# Side-chain swaps in a nanobody against a Methylocystis blue copper protein

The target was a blue (type 1) copper domain-containing protein from Methylocystis.

Target sequence: MKSLLLSRRLSLTIGLAALAASPSALAEPAPTQINIEHYAFGPPELTVKAGEKVSFVNNDQIPHSVVVQAPNGETFRSKEQLDEGEAFNVVFSTAGEAAYFCDLHPGMRGKITVTK

Starting nanobody: EVQLVESGGGLVQAGGSLRLSCAASGFTFSDYIMDWYRQAPGKQRVVVASIDSDGRTYYSNSVKGRFTISRDNAKNTVYLQMNSLKPEDTAVYYCAAPRPPSDGLPPETYWGQGTQVTVSS

Co-folded model of the target and the binder:
Amino acid sequence: MKSLLLSRRLSLTIGLAALAASPSALAEPAPTQINIEHYAFGPPELTVKAGEKVSFVNNDQIPHSVVVQAPNGETFRSKEQLDEGEAFNVVFSTAGEAAYFCDLHPGMRGKITVTK
Amino acid sequence: EVQLVESGGGLVQAGGSLRLSCAASGFTFSDYIMDWYRQAPGKQRVVVASIDSDGRTYYSNSVKGRFTISRDNAKNTVYLQMNSLKPEDTAVYYCAAPRPPSDGLPPETYWGQGTQVTVSS
């Protein structure tokens, strides 16, 4: 009875185990986004954990800038003119309150609360 | 009541010039950013130029070097000087006054009625 040996060759399809080799791709959350539109930041107040990426995206046709004053006293600056569709990303290492504003347009501001 | 009233549009030959005016009332004009937008037939409304309360200006690439935005805070008026006009500049031109954000208030933009500019070849 040699037919059993031929049927066992179909069990060699164990390709699923090789797909689990990329653990870093499973750990990446979508960035929290702050939209710039109508000369305003939305949301104007946001809470994130330290280490989370915050993405500022300009959806206005007018250029804007983003200046972030981090809780540790560090300042992060976008390019002077963040054009329509462009983004500026920030990661906070220190818990506390960060303030941000557009230095091109007075009154455009917001706040990020960074938790541990 | 906020009002923005554009004037100075019309028909002009290519290479010509026009000056648009926008008279504003109902708000503290000197505190506001003032914008010009335009809308060509069948197209989205797009930015042309902007001037902030400090006099800093922005121009879209399609008009940079040909158009000049200015403001007269004593007359509550914003201007658009349009030189070297092209048929591609044919549009309705709108004055806009985005209200600065303030605590607890949503953003708002005031719009004028628009003025037609037609550039013939």

All structures and binding outcomes here were computed, and none was measured.

## S50→V and P101→L

The starting nanobody was the first template, the design to beat. With each chain numbered sequentially, its S50 in CDR2 grazed target Y39 and I62, and its P101 in CDR3 rested on target A40. Following S50→V and P101→L, the target was predicted to be bound far worse than by the template. No reliable pose emerged to show which swap was responsible.

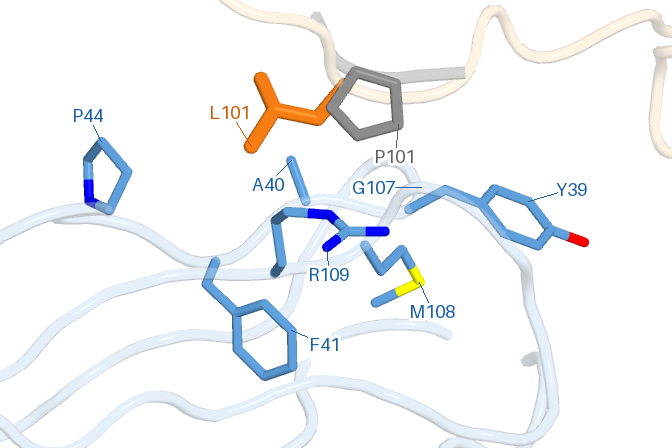
P101→L laid onto the template's pose near target Y39, A40 and F41, with the old side chain gray, the new one orange and target residues blue. These views use one predicted model apiece and draw its polar contacts as dashes; the description keeps to bonds found in a majority of the models.

## D35→E

D35 in CDR1 packed against target Y39 and hydrogen-bonded to it. For the D35→E design, predicted binding persisted about unchanged, and the template stayed. Glutamate kept both interactions, and binder P98 gained contact with target H38. The extra methylene was probably tolerated because a carboxylate still reached the tyrosine.

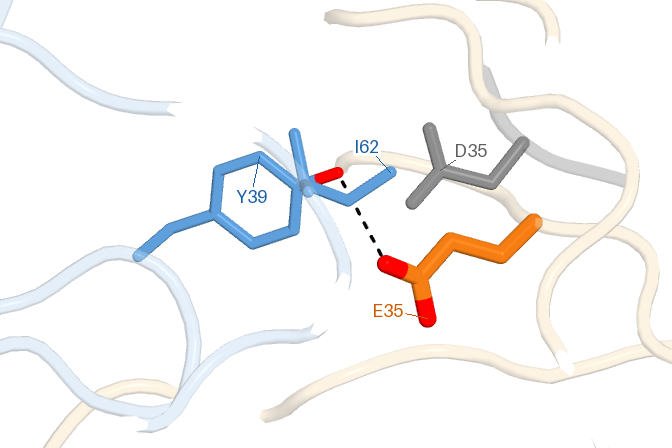
D35→E beside target Y39 and I62.

## R56→K

R56 in CDR2 only brushed target D103 and L104. R56→K amounted to a downgrade in predicted binding. The design could not be placed with confidence, and such faint contacts did not explain the cost of a swap that conserved charge.

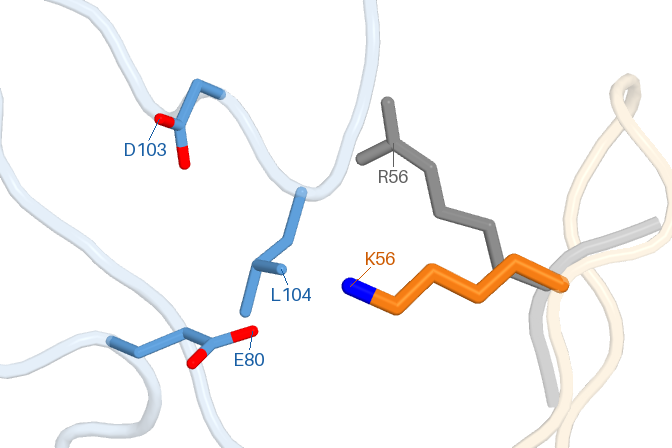
R56→K laid onto the template's pose near target E80, D103 and L104.

## I33→M and Y58→V

I33 in CDR1 lay against target Y39, while Y58 in CDR2 covered target I62 and P63. Swapping in M33 and V58 left the nanobody a far weaker predicted binder, with no dependable pose. Valine may have been too short to cover that nonpolar patch, though methionine could also have contributed.

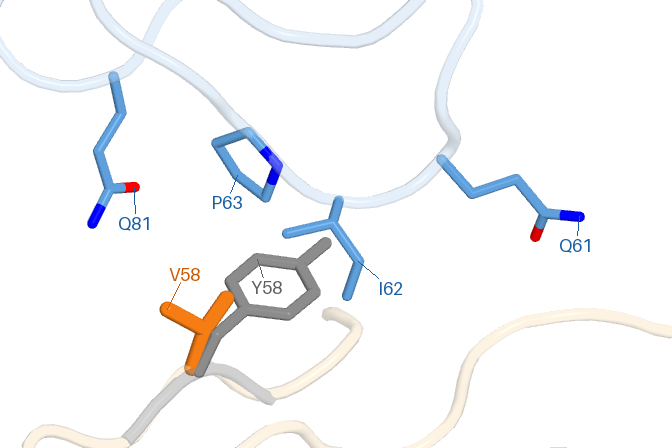
Y58→V laid onto the template's pose near target Q61, I62, P63 and Q81.

## D35→V

This design put valine in place of binder D35, the hydrogen-bond partner of target Y39. Upon D35→V, the modelled complex formed far less readily, and its geometry was uncertain. A valine side chain cannot accept a hydrogen bond, which probably explained why it failed where glutamate had passed.

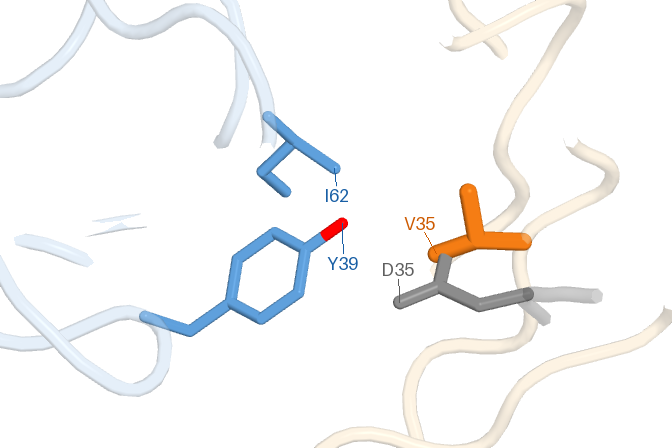
D35→V with target Y39 and I62.

## S50→T

Binder S50, in light contact with target Y39 and I62, was now changed alone. Once S50→T was introduced, the nanobody became a far weaker binder in the prediction, without a trustworthy pose. Threonine retains a hydroxyl but branches at the β-carbon like the valine tried earlier, so crowding was a plausible cause.

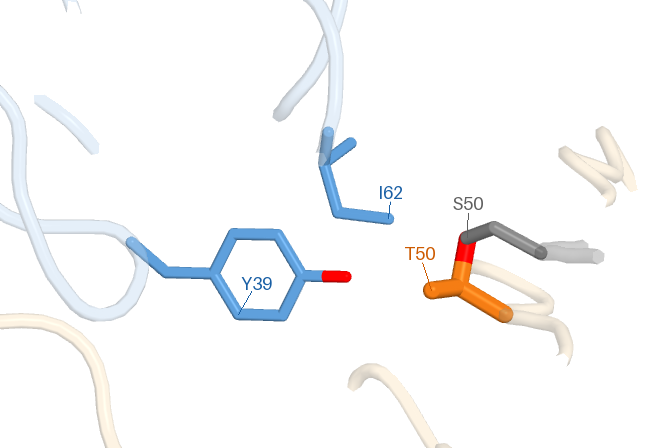
S50→T with target Y39 and I62.

## Y58→V and P101→L

Binder Y58 sat on target I62 and P63, and binder P101 on target A40. Following Y58→V and P101→L, the target was expected to be bound far worse than by the template. No convincing arrangement was found. Lost packing or a looser CDR3 could have been responsible, but neither swap was ever tested alone.

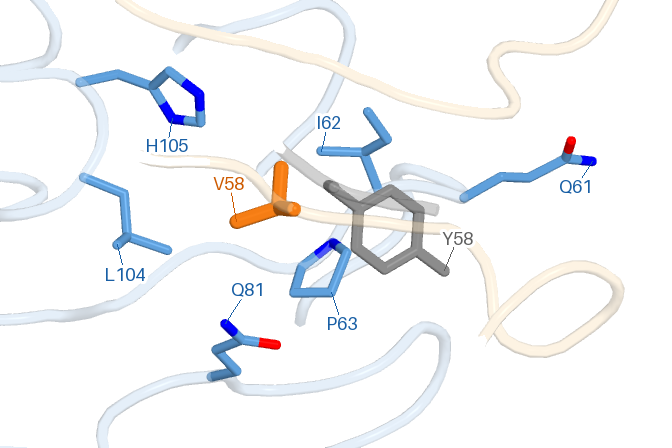
Y58→V near target I62, P63, Q81 and L104.

## P100→F

P100 in CDR3 had no consistent contact with the target. For the P100→F design, predicted binding improved, and it became the template.

The phenylalanine packed against target Y39, G107 and M108, and the pose shifted. Binder S60 now met target Q61, binder P106 met target A40, and binder P107 met target Y39. In exchange, binder I33 left target Y39, and binder R45 and V47 lost their backbone hydrogen bonds to target Q61. Burying an aromatic ring at a previously unused position apparently outweighed those losses.

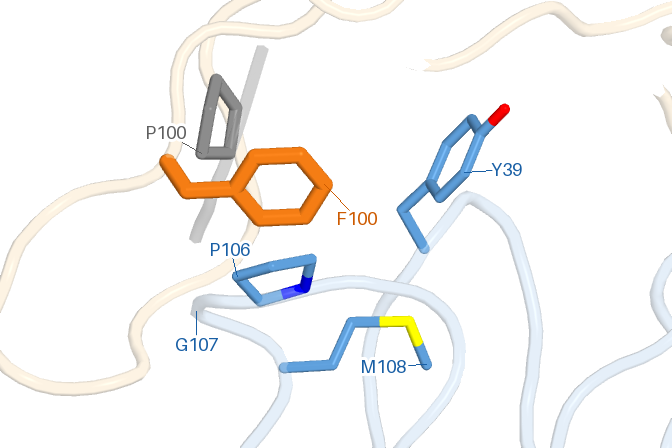
P100→F among target Y39, P106, G107 and M108.

## Y58→G

In the shifted pose, binder Y58 leaned on target P63. Y58→G was a large downgrade to predicted binding and left no well-defined pose. Because glycine removed the side chain outright, this lone swap suggested that the interface depended on packing here.

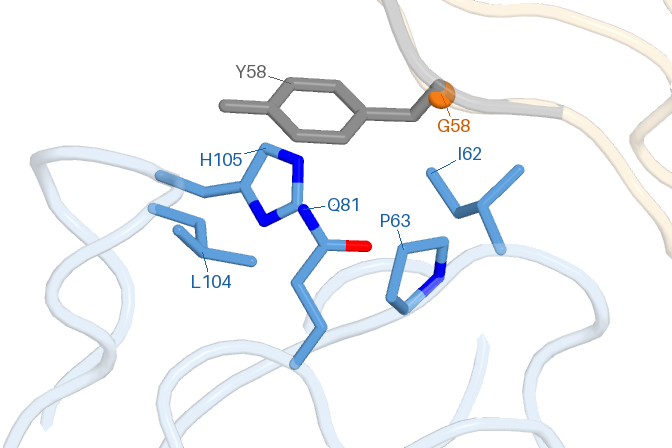
Y58→G laid onto the template's pose near target I62, P63 and L104.

## Y58→L and P98→H

Binder Y58 contacted target P63, and P98 in CDR3 contacted target Y39. Swapping in L58 and H98 left the nanobody a stronger predicted binder, and both were carried forward.

Leucine reached target I62 as well as P63, while histidine stayed against target Y39. Binder R56 picked up target L104, and binder P106 let go of target A40. Leucine may have fitted the aliphatic patch better than a flat ring, and histidine may have offered the tyrosine an aromatic partner, but the credit could not be divided.

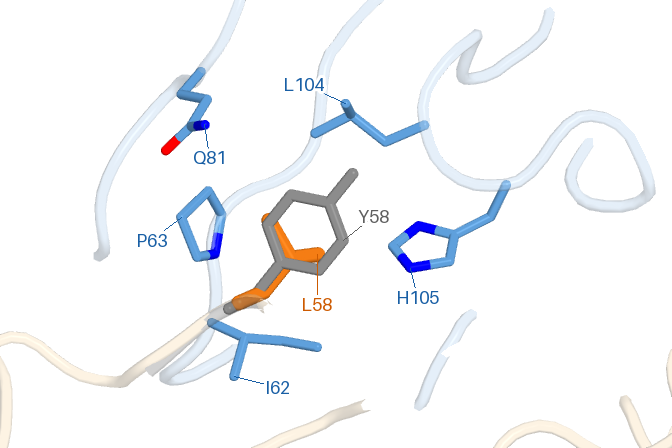
Y58→L near target I62, P63, Q81 and L104.

## P107→K

In the new template, P107 in CDR3 only skimmed target Y39. Upon P107→K, the complex was predicted to form less readily. Lysine did make a hydrogen bond to the backbone of target H38, but this may not have repaid the loss of proline's rigidity in the loop.

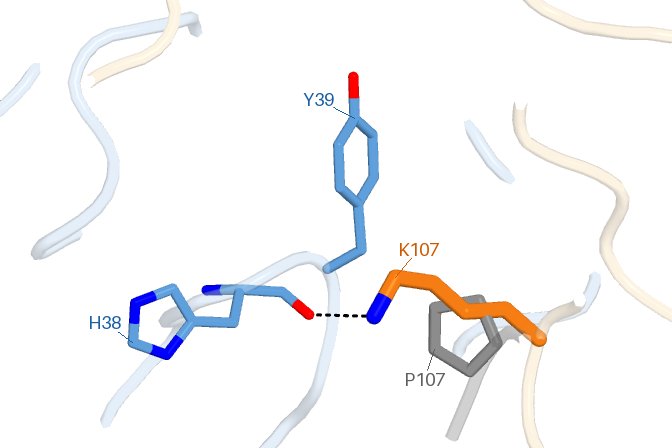
P107→K beside target H38 and Y39.

## P107→Q

The same binder proline, at the fringe of target Y39, next became glutamine. Once P107→Q was introduced, the nanobody became a weaker binder in the model. Glutamine hydrogen-bonded to the backbone of target Y39. A charged and a neutral replacement had each added a bond and still lost ground, suggesting that proline mattered for the shape of CDR3.

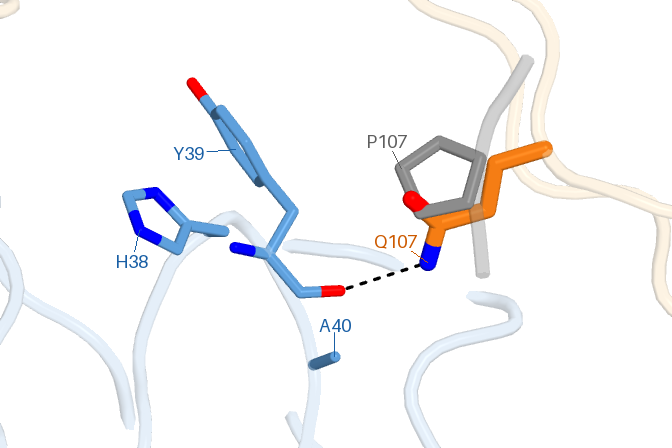
P107→Q beside target H38, Y39 and A40.

## D52→L

D52 in CDR2 made no lasting contact with the target. Following D52→L, the target was predicted to be bound better, and this design took over as the template.

Leucine settled against target L104, while binder R56 lost its contact there and binder S50 lost a hydrogen bond it had been making to target Y39. A nonpolar side chain probably suited the target's leucine better than a carboxylate, which is costly to strip of water.

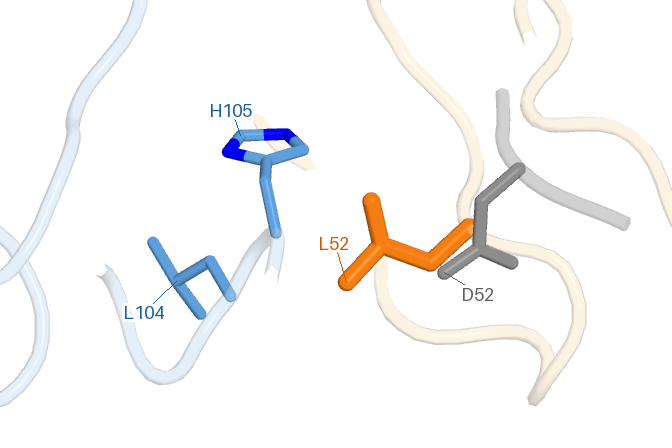
D52→L beside target L104 and H105.

## L58→G and S102→T

Binder L58 now packed against target I62, Q81 and L104, and S102 in CDR3 made a backbone hydrogen bond to target R109. For the design with L58→G and S102→T, predicted binding deteriorated.

Glycine scarcely reached target I62 and P63, and threonine traded the hydrogen bond for contact with target P106. Binder S50 regained its bond to target Y39 and touched target I62, and binder T57 formed a backbone hydrogen bond to target Q81. These gains probably could not replace the leucine's packing, although the two swaps were not separated.

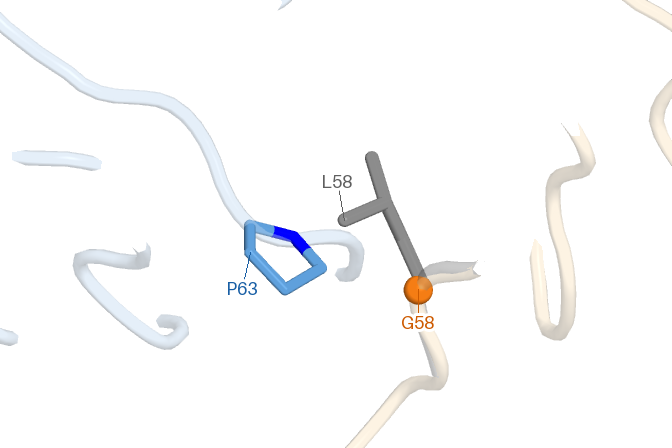
L58→G near target P63, with the old binder laid onto the new pose.

## S102→Y

Binder S102, with its backbone hydrogen bond to target R109, was then changed alone. S102→Y was a roughly neutral swap for predicted binding, and the template kept serine. Tyrosine lay against target P106 and G107, perhaps offsetting the lost bond. This tolerance hinted that L58→G had been the costlier half of the preceding pair.

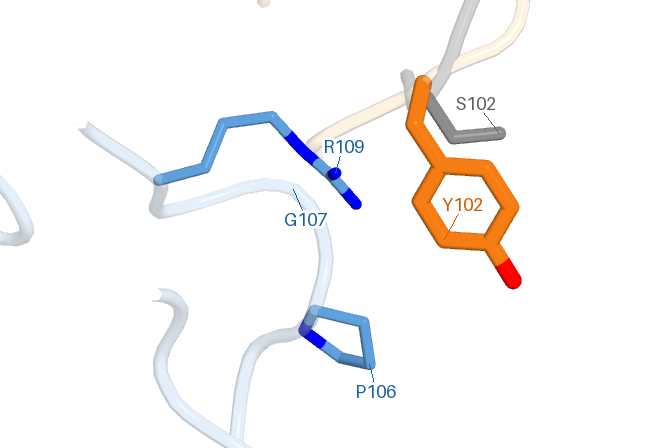
S102→Y near target P106, G107 and R109.

## D35→I

Binder D35 still held target Y39 through packing and a hydrogen bond. Swapping in I35 left the nanobody a far weaker predicted binder. Isoleucine hardly met the tyrosine. Binder V47 gained contact with target Q61, and binder R56 formed a salt bridge with target D103 and a hydrogen bond to its backbone, but these did not compensate. As with valine, the missing acceptor was the likely cause.

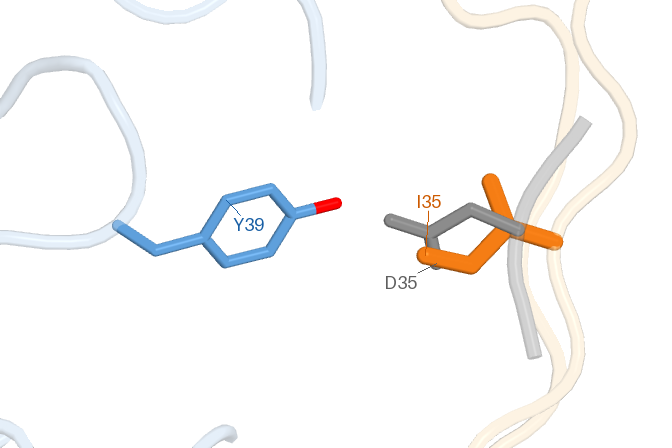
D35→I beside target Y39.

## The design with D52→L, Y58→L, P98→H and P100→F

The best design carried these four swaps. It was predicted to bind far better than the starting nanobody, with moderate confidence in the modelled interface.

Final nanobody: EVQLVESGGGLVQAGGSLRLSCAASGFTFSDYIMDWYRQAPGKQRVVVASILSDGRTLYSNSVKGRFTISRDNAKNTVYLQMNSLKPEDTAVYYCAAHRFPSDGLPPETYWGQGTQVTVSS

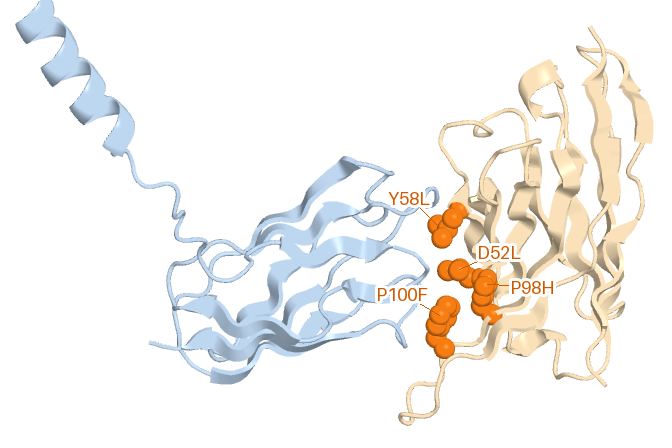
The whole final complex, with the target pale blue, the binder pale orange and the side chains that differ from the start as orange spheres.

## What the target wanted from a binder

The predictions favored surrounding target Y39 with a carboxylate at binder position 35, either aspartate or glutamate, and a phenylalanine at 100 that also reached target G107. Binder H98 joined this cluster, though its own contribution was never isolated.

They also favored substantial nonpolar side chains over target I62 and L104, supplied by binder L52 and L58 with help from V47. Around these, binder I33 touched target H105, binder V46 and S60 touched target Q61, and binder K64 formed a salt bridge with target D83, although none of these contacts was probed separately. Binder position 102 accepted serine or tyrosine.

In the binder, the predictions disfavored aliphatic residues at 35, glycine and possibly valine at 58, β-branching at 50, lysine for R56, and lysine or glutamine for P107. Added hydrogen bonds repeatedly failed to rescue a design, whereas every predicted gain came with new nonpolar packing and kept the carboxylate facing target Y39.